Engineer: What is the target, and where does the binder sit on it?

Analyst: It is a DUF3024 domain-containing protein from Amycolatopsis. The binder, a nanobody, covers a site made of helices, strands and loops, where hydrophobic side chains lie among charged ones. All structures and outcomes here are computed predictions, untested by experiment.

Engineer: Here is the target sequence: MAIPELALRQIERWCAQRVPEHLRDRLRVECRVRDGVVTIVELRTDDDSEQGIAQLRFDEFGIWSMLRSDGRGGWLADPDAPVASTPPPLLSEI

And here is the starting nanobody: QVQLQESGGGLVQAGGSLRLSCAASGSILSSNSVGWYRQAPGKQREFVAISLTVSTYYAGSVKGRFTISRDNAKNTVYLQMNSLEPEDTAVYYCNVQRGDDNYWGQGTQVTVSA

The predicted pose of the binder on its target:
């Protein structure tokens, strides 16, 4: 199911606001969209490395859920994370 | 309404250590960038350390000597400062960035004597 445009803009704005302006030449947070999944990563431009933060998943019932990075390129369920009809409740828990 | 209060500053000899604390009112640490900055007399405020969502980043002059950390249960962020040098003398400020809003504490003085 396609991600609603407003929800994607909410996620993108959240990502853009993670790093203070004076550090954005060295650190960035990006969201990458594929199907109903938004993958959030942190990029370090000084060594071209990246680290996963979270995946937000939009299901066929219009519900968002979240996985957290395991630190090794994989993703883990967080049983304490909320499910919601919009991204902000999940974004606030990252 | 968010308020930040730094503490833990003081006078220390070169080579010594201090731990700074920043107590936050309200629940501001979750999902926000939290950082430490410093300002020496007659100089502009400069970046020291930042705690991002999953990682930390340090100014080159303090990397390896300073460590930022958080205690969410106490709504507090710390800066552990080891191997202090006279050049680290400054007022240290904590900062929380929530979206476009920046919150600053009033600062705590750190003085490192030779």
């Amino acid at each position: 199911m396609a991600i609603p445009e407003l929800a994607l803009r909410q996620i993108e704005r959240w990502c853009a606001q993670r790093v203070p302006e004076h550090l954005r030449d060295r650190l960035r947070v990006e969201c990458r969209v594929r199907d109903g999944v938004v993958t959030i990563v942190e990029l370090r431009t000084d060594d071209d490395s990246e680290q996963g933060i979270a995946q937000l998943r939009f299901d066929e019932f219009g519900i968002w859920s979240m996985l957290r990075s395991d630190g090794r390129g994989g993703w883990l369920a967080d049983p304490d994370a909320p499910v919601a009809s919009t991204p902000p409740p999940l974004l606030s828990e990252i | 309404q968010v308020q930040l209060q730094e503490s833990g500053g003081g006078l220390v000899q070169a080579g010594g250590s201090l731990r700074l604390s920043c107590a936050a009112s309200g629940s501001i640490l979750s999902s926000n960038s939290v950082g430490w900055y410093r300002q020496a007399p007659g100089k502009q405020r400069e970046f020291v350390a930042i705690s991002l969502t999953v990682s930390t980043y340090y100014a080159g002059s303090v990397k390896g000597r300073f460590t930022i950390s958080r205690d969410n249960a106490k709504n507090t962020v710390y800066l552990q400062m080891n191997s202090l040098e006279p050049e680290d003398t400054a007022v240290y400020y904590c900062n929380v960035q929530r979206g476009d809003d920046n919150y600053w504490g009033q600062g705590t003085q750190v003085t490192v004597s030779a």

Numbering runs sequentially along each chain, with no antibody scheme. Each variant is compared with the best design so far, the reference. What happens with p.Ser31Phe and p.Ile50Met in the binder?

Analyst: Ser31 in CDR1 hydrogen-bonds through its backbone to target Arg18 and through its hydroxyl to the backbone of target Ser92. Ile50 in CDR2 rests against target Pro20 and Leu23. The pair ranks worse, and no reliable pose emerges. Phenylalanine cannot make the hydroxyl's bond, but this variant alone cannot separate the two replacements.

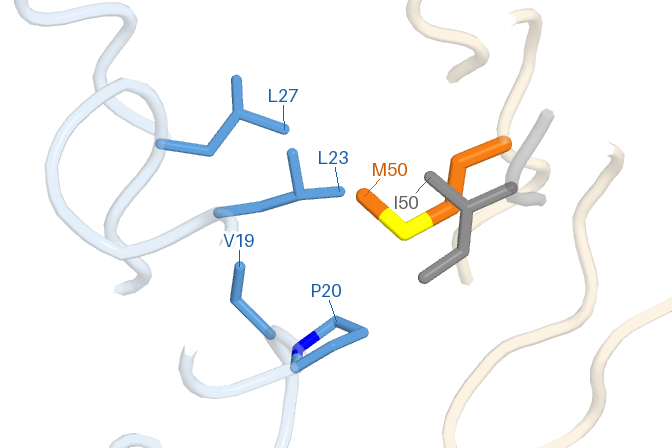
The p.Ile50Met replacement, with the old side chain gray, the new one orange, and target Val19, Pro20, Leu23 and Leu27 blue. The close-ups each come from a single predicted structure, whose polar contacts are dashed; the text counts only contacts that most of the models share.

Engineer: What about p.Ser33His?

Analyst: Ser33, also in CDR1, hydrogen-bonds to the backbone of target Arg18. Histidine brings a large predicted loss. Its placement is uncertain, but a ring probably cannot fit where a small hydroxyl reaches the target's main chain.

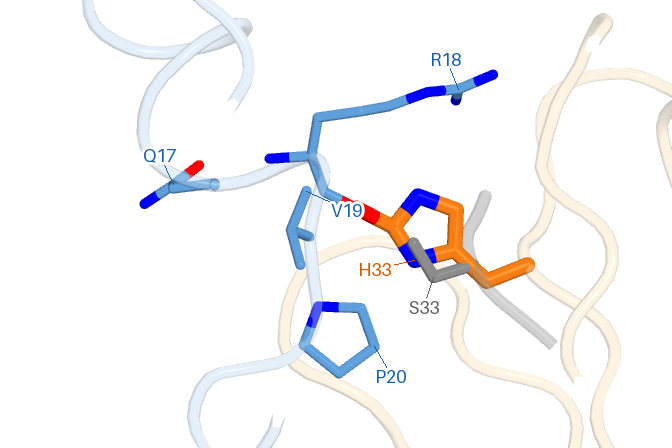
The p.Ser33His replacement beside target Gln17, Arg18, Val19 and Pro20.

Engineer: And p.Leu52Gly?

Analyst: Leu52 in CDR2 lies against target Leu27. The variant scores far below the reference, with no dependable binding geometry. Removing the side chain likely sacrifices hydrophobic contact and may loosen the loop.

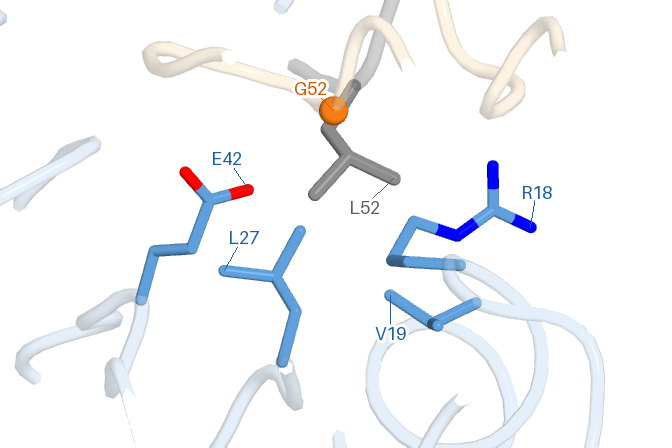
The p.Leu52Gly replacement with target Arg18, Val19, Leu27 and Glu42.

Engineer: How does p.Leu52Lys do with p.Tyr57Gln?

Analyst: Both original CDR2 residues touch target Leu27, and Tyr57 also meets target Arg26. The calculation strongly disfavors the pair and leaves the new contacts unresolved. Two flexible polar side chains are presumably poor cover for the target's leucine, though their separate costs are unknown.

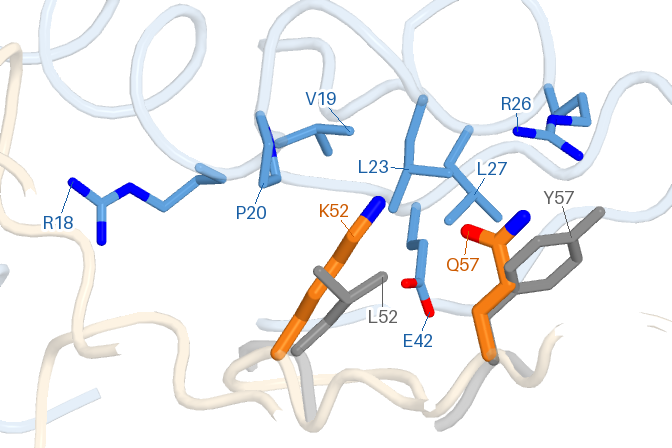
The p.Leu52Lys and p.Tyr57Gln replacements, laid onto the earlier design's pose, near target Arg26, Leu27 and Glu42.

Engineer: What does p.Ile50Met do alone?

Analyst: Ile50 is the binder residue against target Pro20 and Leu23. With methionine, the nanobody is predicted to bind more weakly, so this replacement is unfavorable even with Ser31 intact. There is no trustworthy pose to inspect, but compact, branched isoleucine may fit that patch better than a longer, flexible chain.

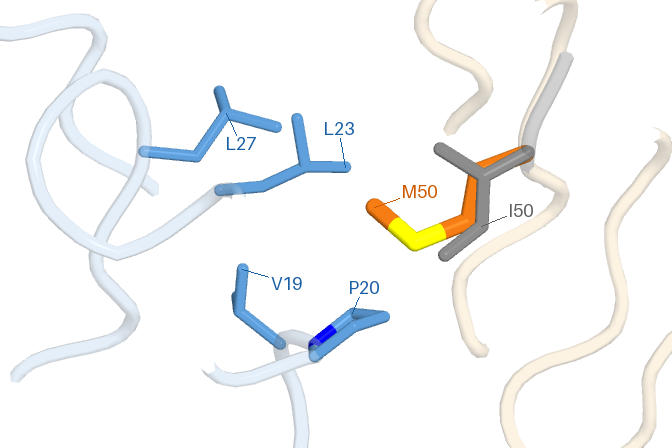
The p.Ile50Met replacement among target Val19, Pro20, Leu23 and Leu27.

Engineer: What about p.Thr56Ser?

Analyst: Thr56 in CDR2 uses its backbone to hydrogen-bond to target Arg44. The variant ranks about the same and is not kept. Serine retains that bond, which needs no particular side chain. Elsewhere, binder Ser33 loses its bond to target Arg18, and binder Asp100 its salt bridge to target Arg13, without evident cost.

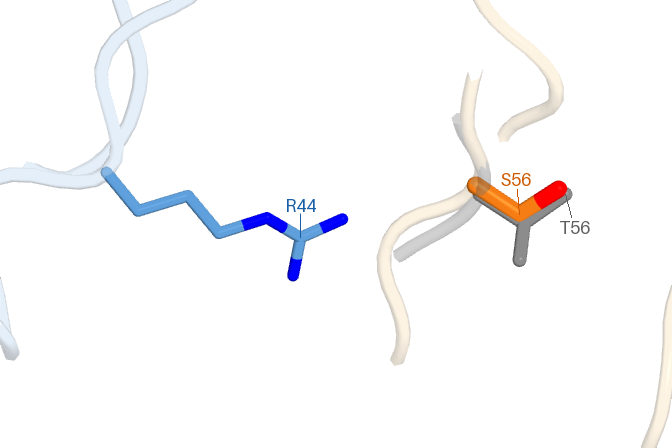
The p.Thr56Ser replacement next to target Arg44.

Engineer: And p.Leu52Ser?

Analyst: This again replaces the binder leucine that touches target Leu27. It ranks far worse, and the complex cannot be placed with confidence. Like glycine, serine probably lacks the nonpolar bulk this spot needs.

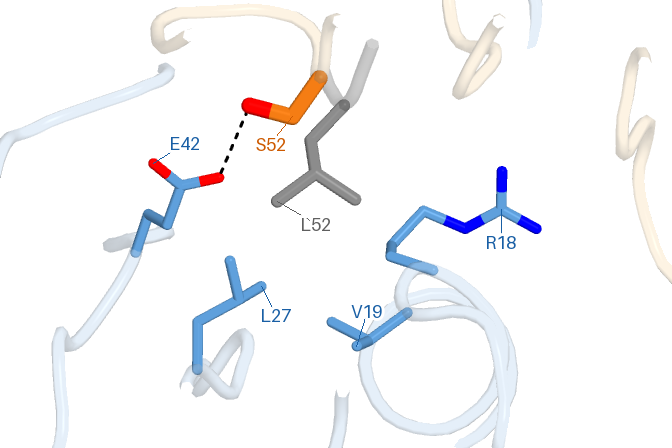
The p.Leu52Ser replacement near target Arg18, Val19, Leu27 and Glu42.

Engineer: How do p.Leu52Thr, p.Ser55Arg and p.Gly99Asn fare together?

Analyst: In CDR2, Leu52 contacts target Leu27 and Ser55 hydrogen-bonds to target Glu42, while Gly99 in CDR3 grazes target Gln17 and Arg18. The predicted loss is large, with no settled pose. That fits the other variants lacking Leu52, although any of the three replacements could contribute.

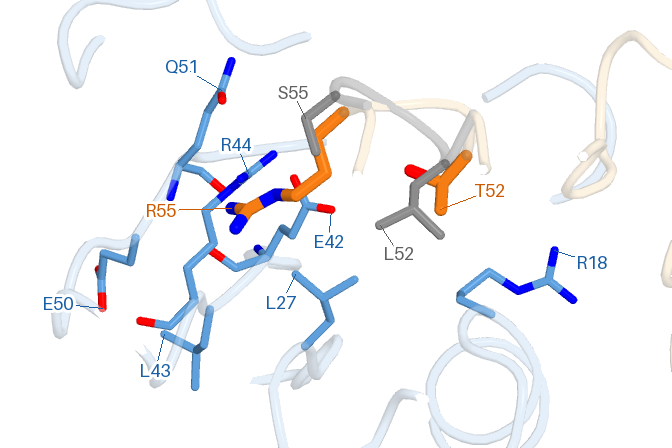
The p.Ser55Arg and p.Leu52Thr replacements, laid onto the earlier design's pose, near target Leu27, Glu42, Arg44 and Gln51.

Engineer: What about p.Gly99Pro?

Analyst: Binder Gly99 only brushes target Gln17 and Arg18. Proline scores level with the reference, which remains the starting design. The ring packs against target Gln17, and binder Leu52 gains contact with target Glu42, but these additions apparently matter little.

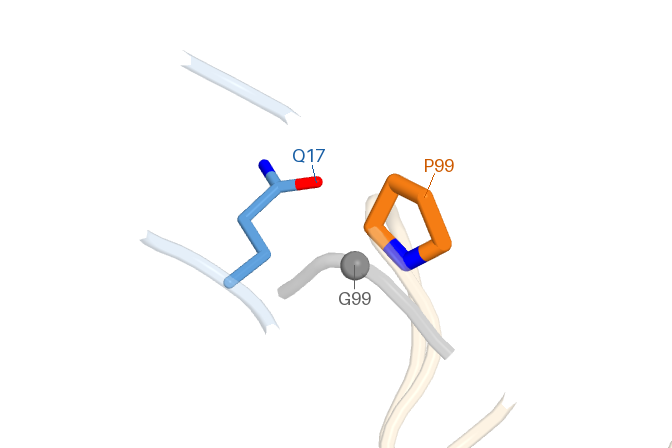
The p.Gly99Pro replacement beside target Gln17.

Engineer: And p.Gln97Val?

Analyst: Gln97 in CDR3 leans on target Pro20. The variant is predicted to bind much more tightly and becomes the reference. Valine itself only skims target Gln17, Arg18 and Pro20. However, binder Leu52 now packs against target Val19 and Glu42, and binder Ser55 against that same glutamate. Removing a polar amide beside the proline may let CDR2 seat better.

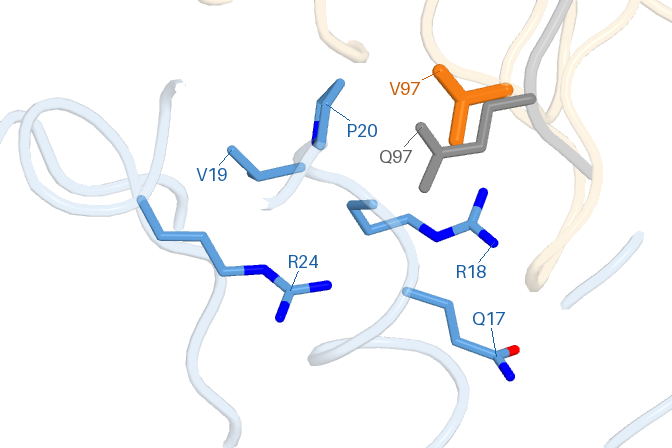
The p.Gln97Val replacement with target Gln17, Arg18, Val19, Pro20 and Arg24.

Engineer: What happens with p.Ser31Thr, p.Ser33Ala and p.Val97Ile?

Analyst: In this reference, binder Ser31 hydrogen-bonds to target Arg18 and Ser92 and nestles against target Ser92 and Ile94. Binder Ser33 bonds to the Arg18 backbone, and Val97 has its light contacts around target Pro20. The combination scores far below the reference. Thr31 keeps the Arg18 bond and Ile94 contact but loses Ser92, Ala33 loses its hydrogen bond, and Ile97 meets Pro20. CDR2 packing also shifts. The lost hydroxyl bonds are a plausible cause, but no replacement is isolated.

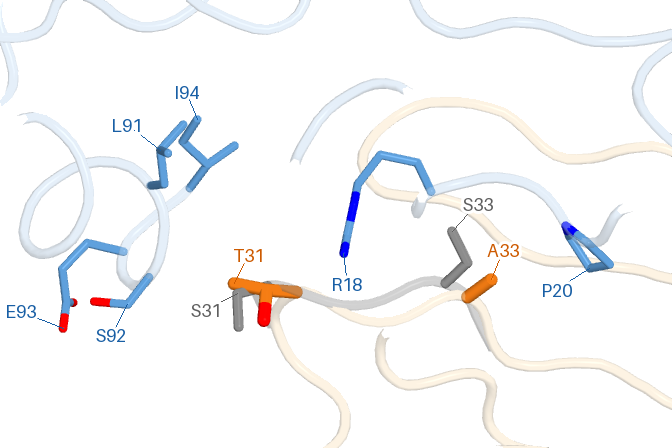
The p.Ser31Thr and p.Ser33Ala replacements near target Arg18, Pro20, Ser92 and Ile94.

Engineer: How about p.Thr53Arg with p.Asp100Thr?

Analyst: Thr53 in CDR2 bonds to target Glu42 through both backbone and side chain, and touches target Ile53. Asp100 in CDR3 now hardly reaches target Arg13 and Gln17. The ranking is essentially unchanged, so neither is kept. Arg53 retains the backbone bond and packing, but trades the side-chain bond for one to the backbone of target Ile94. It also approaches target Arg68, whose like charge may offset any benefit. Thr100 just grazes Gln17.

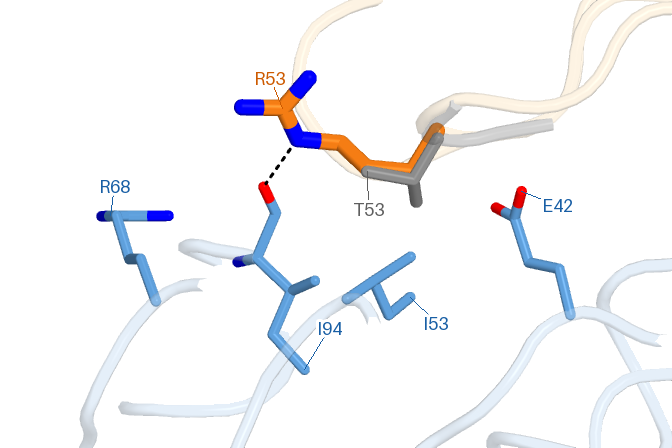
The p.Thr53Arg replacement among target Glu42, Ile53, Arg68 and Ile94.

Engineer: And p.Ser30Ile with p.Ser55Thr?

Analyst: Ser30 in CDR1 has no consistent target contact. Binder Ser55 lies against target Glu42 and bonds to it through backbone and hydroxyl. The calculation favors this pair, and both enter the reference. Ile30 reaches target Glu93, while Thr55 keeps the Glu42 interactions and adds packing against target Arg44. Binder Ser31 now bonds to target Trp14 and the Leu91 backbone instead of Ser92. Extra nonpolar surface probably helps, from either replacement or both.

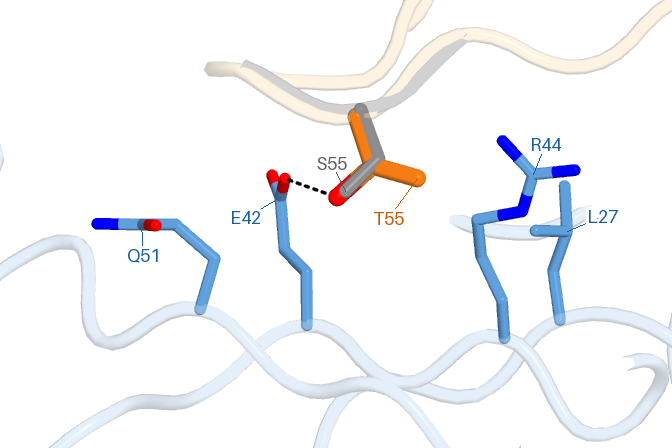
The p.Ser55Thr replacement with target Leu27, Glu42, Arg44 and Gln51.

Engineer: What does p.Val34Ala do?

Analyst: Val34 in CDR1 makes no lasting contact with the target. There is no clear predicted gain or loss, and the reference stands. Alanine does not engage the target either, which likely explains the indifference.

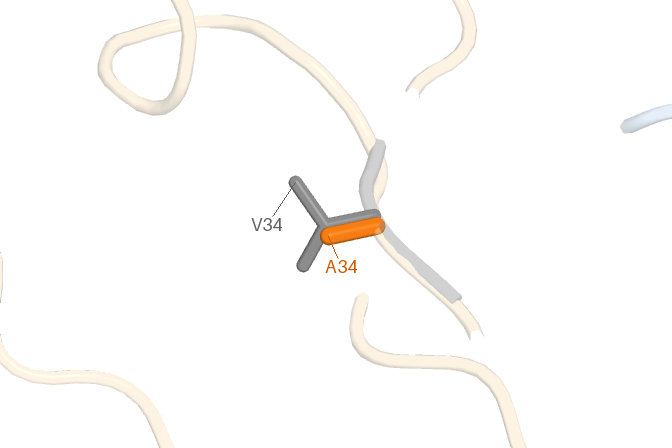
The p.Val34Ala replacement, with no target residue close enough to draw.

Engineer: What about p.Thr55Ala with p.Tyr57Arg?

Analyst: Binder Thr55 bonds to target Glu42 and touches it and Arg44. Binder Tyr57 covers target Leu23, Arg26 and Leu27, and hydrogen-bonds to Arg26. This variant is predicted to bind far more weakly. Ala55 keeps the backbone bond and packing but has no hydroxyl. Arg57 still touches Leu27 and forms salt bridges with target Asp46 and Asp47, yet it leaves Leu23 and Arg26 and sits against positively charged Arg44. Those costs and the missing hydroxyl seem to outweigh the salt bridges and new contacts elsewhere, though each replacement's share is unknown.

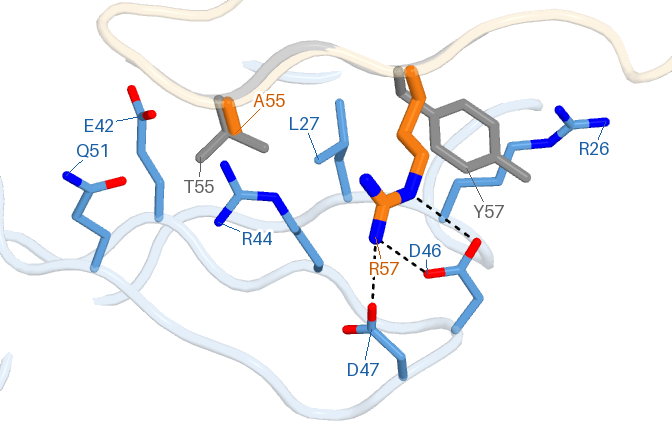
The p.Tyr57Arg and p.Thr55Ala replacements near target Arg26, Glu42, Arg44, Asp46 and Asp47.

Engineer: How do p.Val34Ala, p.Val54Ile and p.Val97Leu fare?

Analyst: Binder Val34 has no steady partner on the target. Val54 in CDR2 makes a backbone bond to target Glu42 and rests on target Gln51 and Ile53, while binder Val97 brushes target Gln17 and Pro20. The variant ranks better, and all three are kept. Ala34 stays out of contact, Ile54 keeps the same partners, and Leu97 packs against target Val19 and Pro20. Fuller hydrophobic packing at 97, and perhaps 54, is the likely reason, since p.Val34Ala alone makes little difference.

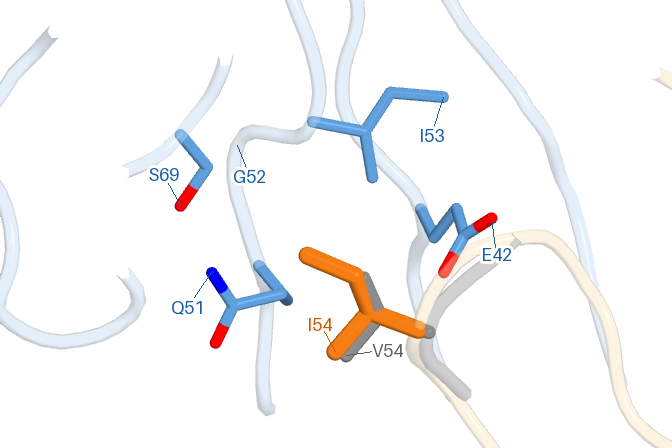
The p.Val54Ile replacement beside target Glu42, Gln51, Gly52, Ile53 and Ser69.

Engineer: Which design is best overall?

Analyst: That last variant, which ranks far better than the start and has a confidently predicted interface. It carries p.Ser30Ile, p.Val34Ala, p.Val54Ile, p.Ser55Thr and p.Gln97Leu.

Its sequence is: QVQLQESGGGLVQAGGSLRLSCAASGSILISNSAGWYRQAPGKQREFVAISLTITTYYAGSVKGRFTISRDNAKNTVYLQMNSLEPEDTAVYYCNVLRGDDNYWGQGTQVTVSA

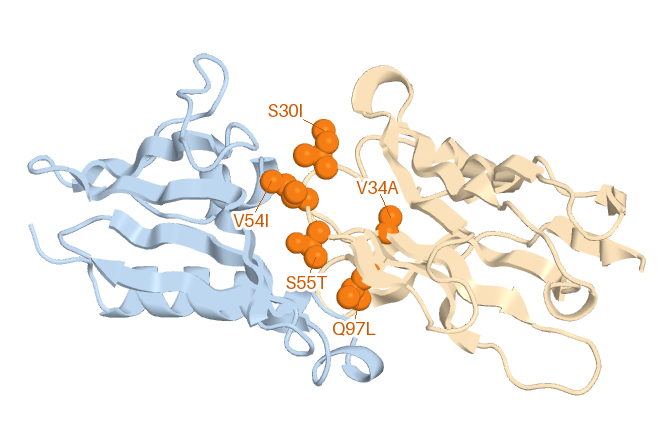
The whole final complex, with the target pale blue, the binder pale orange, and side chains that differ from the start as orange spheres.

Engineer: So what does this target want from a binder?

Analyst: The predictions favor a CDR2 whose backbone, from 53 to 56, hydrogen-bonds to target Glu42 and Arg44, with a hydroxyl at 55 for Glu42 and a branched hydrophobic residue at 54 against target Ile53. They also favor nonpolar cover for target Val19, Pro20, Leu23 and Leu27, supplied by binder Ile50, Leu52, Tyr57 and valine or leucine at 97. Framework Tyr37 and Phe47 meet target His22, though neither is varied. In CDR1, small serines at 31 and 33 suit the target's backbone, and Ile30 adds contact beside them.

Binder positions 34, 53, 56, 99 and 100 each tolerate at least one replacement. The calculation disfavors small or polar residues at 52, methionine at 50 and histidine at 33. It also disfavors giving up the hydroxyl at 55 together with the aromatic ring at 57, even in exchange for new salt bridges.